Mutations in an antibody Fv against an LpdD-like protein

The target is an LpdD-like chaperone-like domain-containing protein from Paenibacillus: MSSWKVPEQAIQCRVTAIGRDWLIVLTGGDKESDHHIGAISTIYRDLETEEPQVMTQSIPGHKEHLLTEDMAQEAAQVLNGNITIIAGVHFDHLKKEQIAEVVDASWQVFRSTLYKHLNHN

The starting Fv, with its heavy chain (HC) and light chain (LC) each numbered sequentially: VH: QVQLVQSGAEVKKPGSSVKVSCKASGDISSTFAVSWVRQAPGQGLEWMGGILPYNGRTNYAPKFQDTVTITADKSTNTVYMEMRSLRSEDTAVYYCASLFFSLEDLEVFEPWGQGTLVTVSS VL: QSALTQPASVSGSPGQSITISCTGTSSEVGNLSFISWYQQHPGKAPKLMIFDVSDRPSGVSNRFSGSKSGNTASLTISGLQVEDEADYYCSSYRLSTYASVFGGGTKLTVL

Predicted structure:
Amino acid sequence: MSSWKVPEQAIQCRVTAIGRDWLIVLTGGDKESDHHIGAISTIYRDLETEEPQVMTQSIPGHKEHLLTEDMAQEAAQVLNGNITIIAGVHFDHLKKEQIAEVVDASWQVFRSTLYKHLNHN
Amino acid sequence: QVQLVQSGAEVKKPGSSVKVSCKASGDISSTFAVSWVRQAPGQGLEWMGGILPYNGRTNYAPKFQDTVTITADKSTNTVYMEMRSLRSEDTAVYYCASLFFSLEDLEVFEPWGQGTLVTVSS
Amino acid sequence: QSALTQPASVSGSPGQSITISCTGTSSEVGNLSFISWYQQHPGKAPKLMIFDVSDRPSGVSNRFSGSKSGNTASLTISGLQVEDEADYYCSSYRLSTYASVFGGGTKLTVL
């Protein structure tokens, strides 16, 4: 049973307005210099149907698209405009048994940042 | 190569409860999530709920939210599903499944238990 | 009823290719990448054959392939063999809720 926890501030999230649209960048890892992008998702509304549509691209060998596509859908519940989520989460020496904790921490940081941003606007 | 072994078949009366166990051969904290899925005779697969063993957080399909409790015991590498207020339509095979994946590995692995038949009859 | 839609049955002859469809909403299929296919022989637990739309776990034959277009995912089995006769289920999985939605299942008969 691992007692390891994601270090505080090891996962970062930044919300940036681009006109009426949004860029959200989620990064994590042992060192900032080791961060790199694994996936990108963009959500927009189809002009005819008004349904949300998600476009996703991942870098080979990465699964962050499983985060970005769902985070995009959640962000679209509370933000208007086109939203792009970029994510890259990489921890050297991470054991496989810690994946649920990393995913949960990524969501907590994402939600904390998103809703904090809404409170300031 | 994690294997999941479930407890044996149960015969229950309507209104009673059942608790099915799902024991992993390795550390269940290394799984992302354990799901419980049932299959009534001649029917398809139905997701009931899941648990993150590392912290015990659960989520349930709305149909099962009031009658099902999923728990994990990390010290014994065992996940439990308890269903209360059993009805004859709850007769089914109950499966546990454990999802393993990584954000930086292409491998996904999902072992399933062998299934546990729960028969509910008066 | 939150099942993905699959045909009830499909059939093919040994050596042929067949395709099984799986249709849901954009929130179930179109906008999610974790779309999986399971094979279930009678009396056995389901086995994961395809995940993430088109990826195969180690040990699964490359005769099994997956794809998605819009709100429909597809499983294609080429070079059919008698042992492929089984029930096949699609599912979509949402990581944030660790929740699955299964299709109704398709019985594949190899004639």

All structures and binding effects here are computer predictions, not measurements.

1. The mutations are N to L at HC position 55 and R to K at HC position 57, both in CDR-H2. Both original residues graze target D104, and HC R57 also grazes Q108. Keep or toss, binding-wise? Keep; predicted binding improves, and this mutant becomes the current lead. HC L55 lies against target A100, E101 and D104, while HC K57 forms a salt bridge with D104. Either better coverage of this helix or the charge pairing could explain the gain.

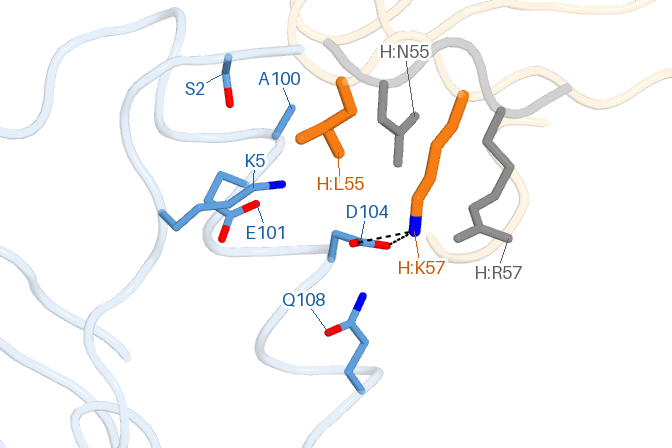
HC N to L at position 55 and R to K at position 57 near target A100, E101 and D104, with old side chains gray, new ones orange and target residues blue. Only one of the repeated predictions is pictured each time, with dashes for its possible hydrogen bonds; the text follows the consensus of the predictions, so the two can differ.

2. Framework residue LC F51 brushes target K63, and LC D52 in CDR-L2 touches and hydrogen-bonds to target H65. Would F to H at position 51 plus D to F at position 52 help or hurt the interaction? Hurt, and badly, by prediction. No reliable binding arrangement emerges. Phenylalanine cannot replace the carboxylate's hydrogen bond beside this basic patch, though the other mutation may contribute.

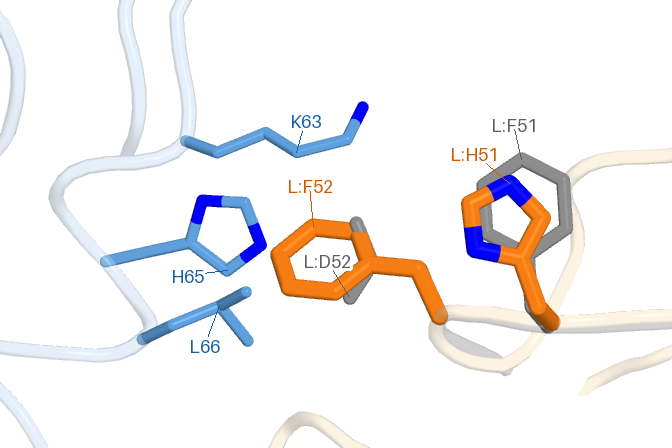
LC F to H at position 51 and D to F at position 52, with target K63, H65 and L66.

3. This mutant has S to K at HC position 29 (CDR-H1) and S to R at LC position 33 (CDR-L1). The HC serine skims target E97, and the LC serine hydrogen-bonds to target E69. Should it bind worse than the current lead? Yes, it is predicted to bind far worse, and its placement is uncertain. Positive charges look like natural partners for glutamates, but these long side chains may not fit where serines do.

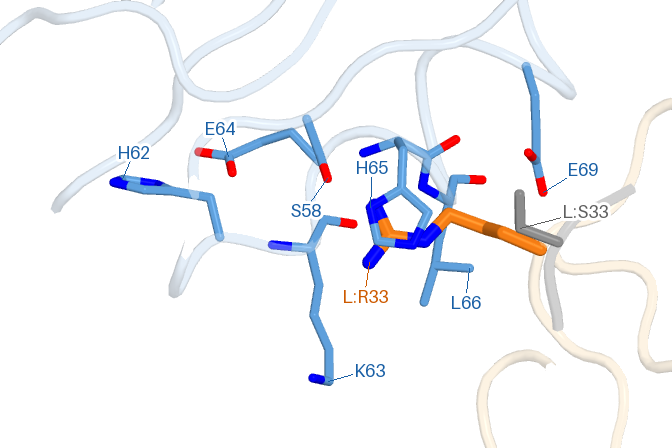
LC S to R at position 33, with target H65, L66 and E69.

4. HC L103 in CDR-H3 rests against target K63 and V103, making a backbone-to-backbone hydrogen bond with K63. LC D55 in CDR-L2 just reaches K63. L to Q at HC position 103 with D to Y at LC position 55: keep or toss? Toss; modelled binding falls sharply, with no dependable pose. A polar amide probably suits the hydrophobic surface around target V103 poorly, and removing an acid near K63 may add to the loss.

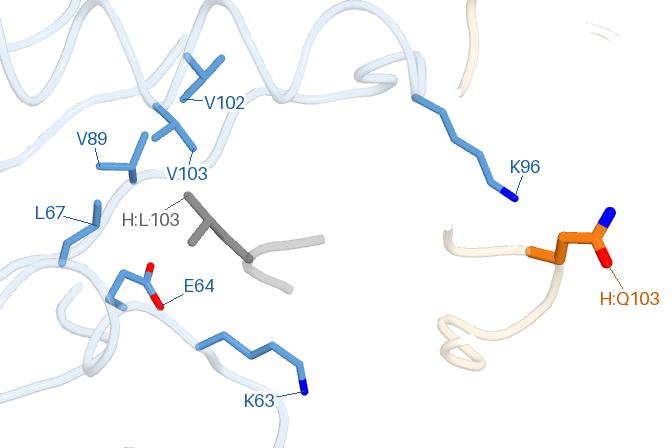
HC L to Q at position 103, with target K63, L67, V102 and V103.

5. HC Y54 in CDR-H2 lies against target E97 and E101 and hydrogen-bonds to the backbone of target W4. Would Y to H at position 54 help or hurt? Hurt; the predicted loss is large. Histidine only brushes target S2, W4, E97 and E101. It is probably too short to bridge the helix and the N-terminal loop as tyrosine does.

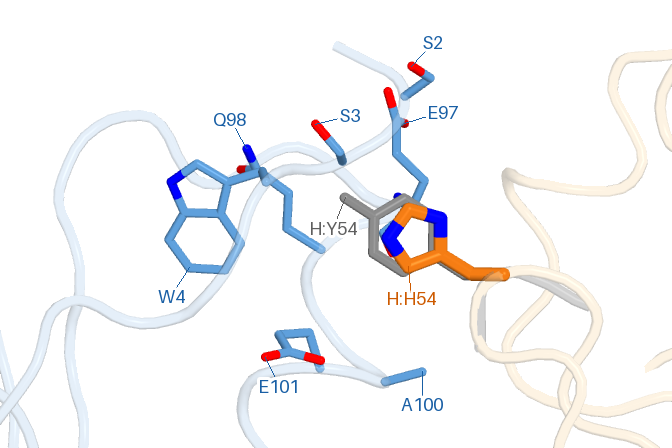
HC Y to H at position 54, with target W4, E97 and E101.

6. HC L55 covers target A100, E101 and D104. HC E104 in CDR-H3 touches and hydrogen-bonds to target H90, but sits near the like charge of target E64. With L to T at position 55 and E to R at position 104, should binding be weaker than the current lead's? Yes, much weaker in the prediction, which finds no convincing pose. Threonine offers less hydrophobic surface and arginine is a poor partner for histidine, so either could outweigh any relief of repulsion.

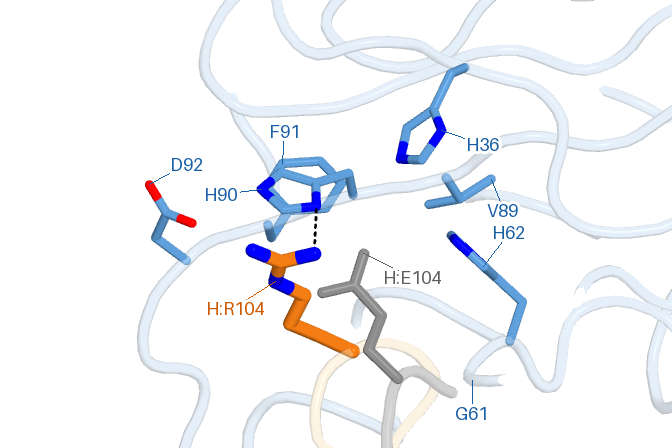
HC E to R at position 104, with target H90, F91 and D92.

7. The mutations are L to F at HC position 103 and L to D at HC position 106, both in CDR-H3. The first leucine contacts target K63 and V103; the second grazes target G61 and K63. Keep or toss? Keep; computed binding improves, and this is now the current lead. HC F103 retains the backbone bond and earlier contacts while adding target E64 and L67. HC D106 remains peripheral, and LC Y98 gains contact with target V103. The ring probably fills its hydrophobic site better, although its effect cannot be separated from the aspartate's.

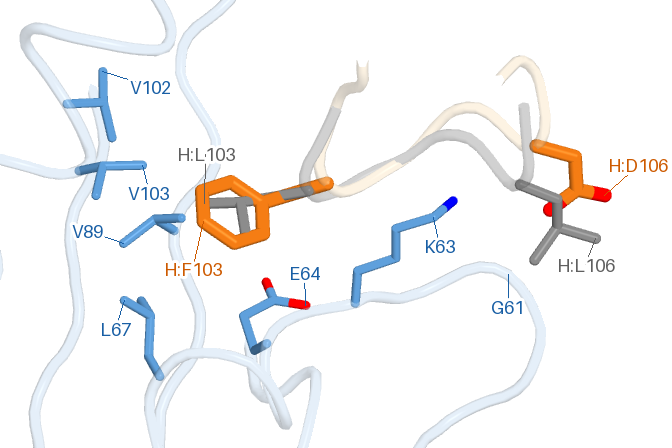
HC L to F at position 103 and L to D at position 106, with target G61, K63, E64, L67 and V103.

8. In the current lead, neither LC N31 (CDR-L1) nor LC T97 (CDR-L3) consistently touches the target. Would N to T at position 31 plus T to S at position 97 help or hurt? Hurt, according to the prediction. The new residues make no lasting contact either, but LC S96 loses its backbone hydrogen bond to target R111, and LC Y98 loses target V103 and D104. A shift in CDR-L3 may be responsible.

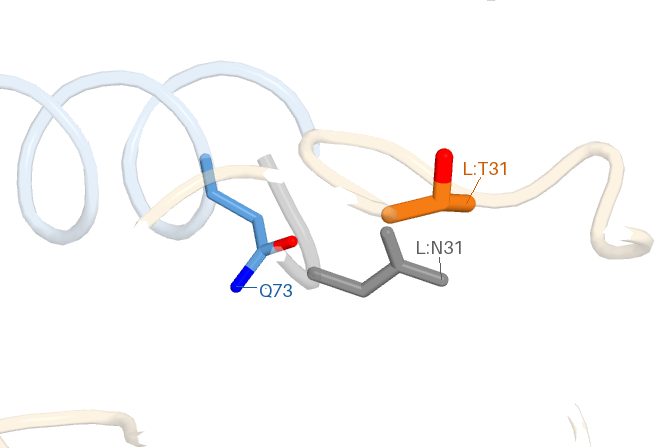
LC N to T at position 31, with target Q73.

9. This mutant pairs F to Y at HC position 100 (CDR-H3) with T to S at LC position 97. Neither original residue has a stable target contact. Should it bind worse than the current lead? Yes, weaker binding is expected. Both replacements also stay off the target, while HC F32 loses target I99. The LC S96 bond to target R111 and the LC Y98 contact with V103 vanish again, which casts suspicion on the shared serine mutation without isolating it.

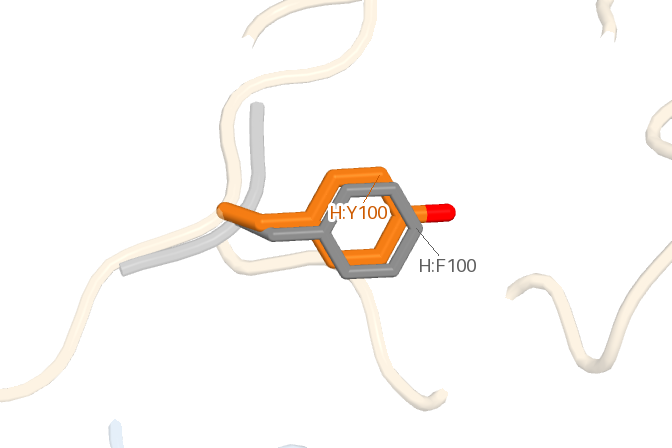
HC F to Y at position 100, with no target residue close enough to show.

10. HC F103 contacts target K63, E64, L67 and V103, while LC G30 in CDR-L1 skims target Q73. F to Y at HC position 103 with G to L at LC position 30: keep or toss? Toss; predicted binding is far weaker. The tyrosine sits against target H90 and I99 instead, without the backbone bond to K63, and HC E104 loses H90. LC L30 gains a backbone hydrogen bond to Q73. The added hydroxyl may be unwelcome in the hydrophobic site, though replacing glycine could also distort CDR-L1.

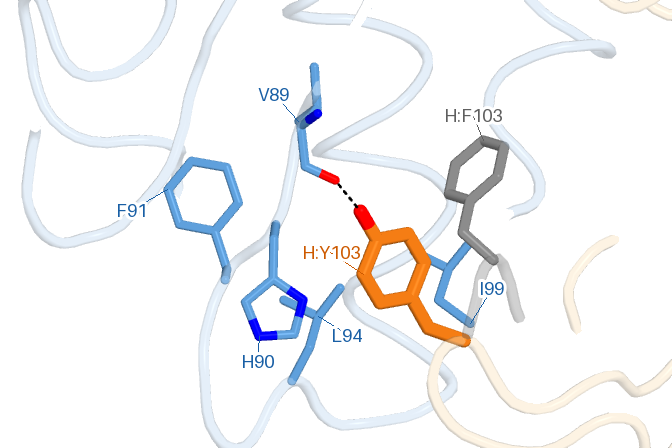
HC F to Y at position 103, with target V89, H90 and I99.

11. LC N31 has no persistent target contact. Would N to T at position 31, on its own, help or hurt? Hurt; modelled binding declines. Threonine touches target Q73, but LC V29 loses target P52, HC F32 loses I99, and HC K57 no longer rests against D104. Asparagine may support a loop shape that helps seat the whole Fv.

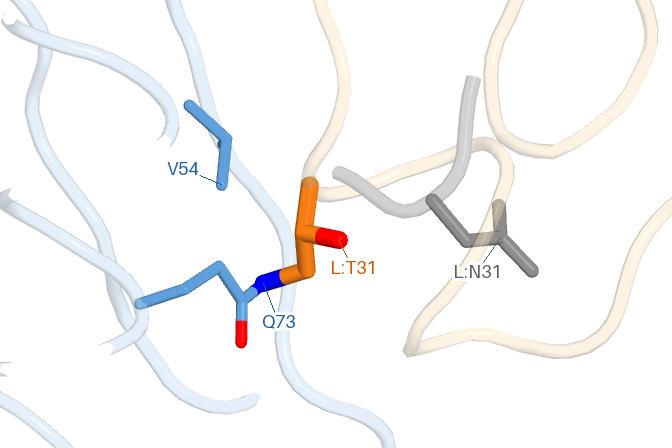
LC N to T at position 31, with target V54 and Q73.

12. HC V34 in CDR-H1 makes no steady contact with the target. With V to I at position 34, should the mutant bind worse than the current lead? No, it is predicted to bind better and takes over as the current lead. Isoleucine stays off the target too. HC F101 gains target V103 and HC F103 gains V102, but HC F103 loses packing against K63, HC E104 against H90, and LC Y98 against V103. HC D27 also nears the like charge of target E97. These mixed changes do not clearly explain the gain; the extra bulk may reposition CDR-H3 from within.

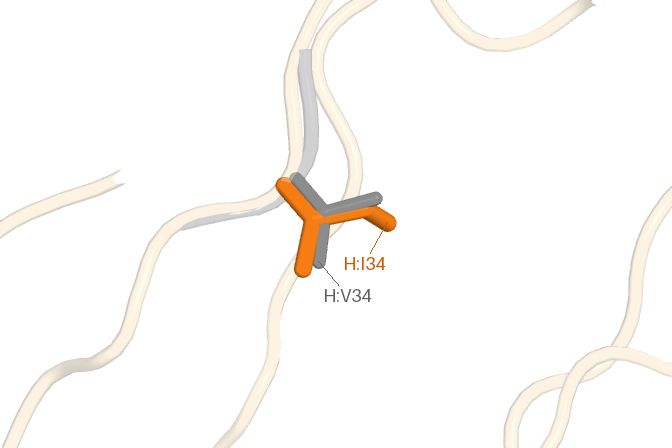
HC V to I at position 34, with no target residue near enough to draw.

13. HC F100 now rests against target K96, while LC S26 in CDR-L1 has no regular contact. F to Y at HC position 100 with S to R at LC position 26: keep or toss? Either; predicted binding is about the same, and the current lead stays. The tyrosine only brushes K96, and the arginine grazes target E51. Small gains elsewhere, such as an LC R94 hydrogen bond to target Q73, may offset lost contacts with target S3 and V54.

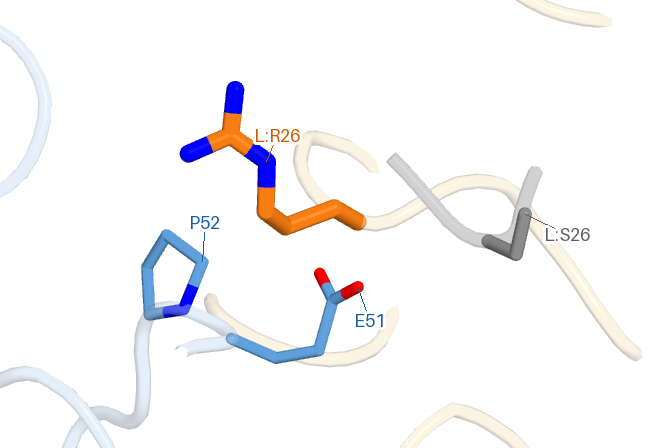
LC S to R at position 26, with target E51 and P52.

14. HC F100 contacts target K96, and LC S27 in CDR-L1 just reaches target E51. Would F to W at HC position 100 plus S to E at LC position 27 help or hurt? Hurt; computed binding drops steeply. Tryptophan still touches K96, but the glutamate makes no stable contact, HC F101 loses target V103, and HC F103 loses V89. The larger ring may displace CDR-H3, or E51 may repel the new acid.

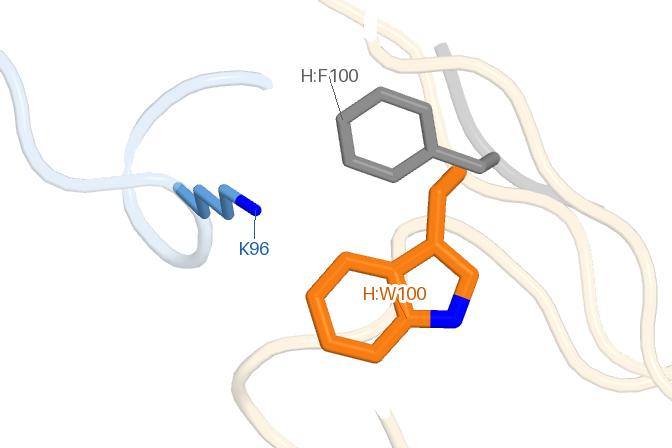
HC F to W at position 100, with target K96.

15. HC Y54 touches target S3, E97 and E101 and hydrogen-bonds to the W4 backbone. LC F34 in CDR-L1 lies against target L66. With Y to W at HC position 54 and F to S at LC position 34, should binding be worse than the current lead's? Yes, far worse by prediction. Tryptophan contacts target S2 and E97 but lacks the W4 bond, and serine hardly reaches L66. Losing either the hydroxyl or the hydrophobic cover could account for this.

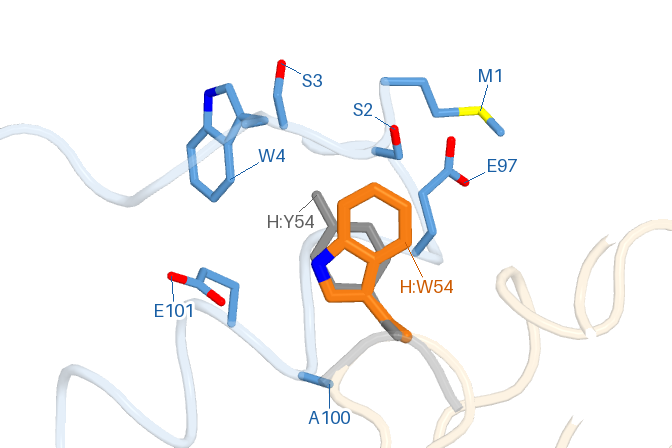
HC Y to W at position 54, with target S2, W4, E97 and E101.

The best design overall is mutant 12, predicted to bind far better than the start, with a confidently modelled interface. Its LC is unchanged, and its HC carries V to I at position 34, N to L at 55, R to K at 57, L to F at 103 and L to D at 106.

Its sequence is: VH: QVQLVQSGAEVKKPGSSVKVSCKASGDISSTFAISWVRQAPGQGLEWMGGILPYLGKTNYAPKFQDTVTITADKSTNTVYMEMRSLRSEDTAVYYCASLFFSFEDDEVFEPWGQGTLVTVSS VL: QSALTQPASVSGSPGQSITISCTGTSSEVGNLSFISWYQQHPGKAPKLMIFDVSDRPSGVSNRFSGSKSGNTASLTISGLQVEDEADYYCSSYRLSTYASVFGGGTKLTVL

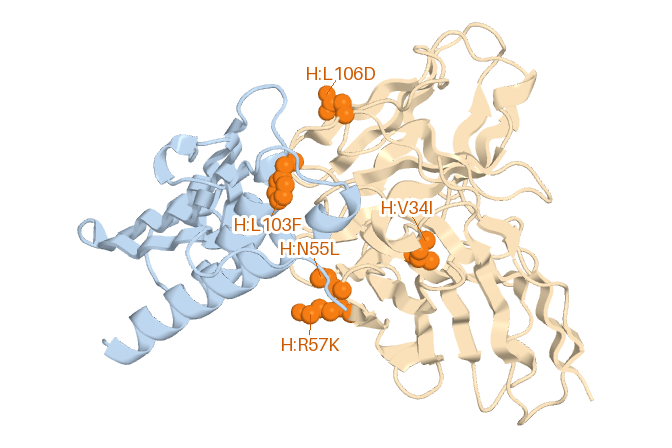
The whole final complex, with the target pale blue, the binder pale orange and side chains that differ from the start as orange spheres.

The predictions favor a hydrophobic center over target L66, L67, I99, V102 and V103, supplied by HC F32, F101 and F103 and by LC F34 and L95. At HC position 103, the favored design has a nonpolar ring and a backbone bond to target K63. Along the helix bearing target E97 to D104, the predictions favor HC Y54 reaching across to the W4 backbone, a hydrophobic HC L55, and a positive HC K57. Around the center, the acids LC D52 and D55 meet target K63, with D52 also bonding to H65, while LC R94 pairs with target D70 and LC S96 with W107 and R111. Away from direct contact, HC I34 and LC N31 are preferred.

The predictions argue against replacing HC Y54. With less certainty, since these mutations come in pairs, they also disfavor polar groups at HC position 103, tryptophan at HC position 100, removing LC D52 or F34, and long or charged replacements for the serines at the interface edge.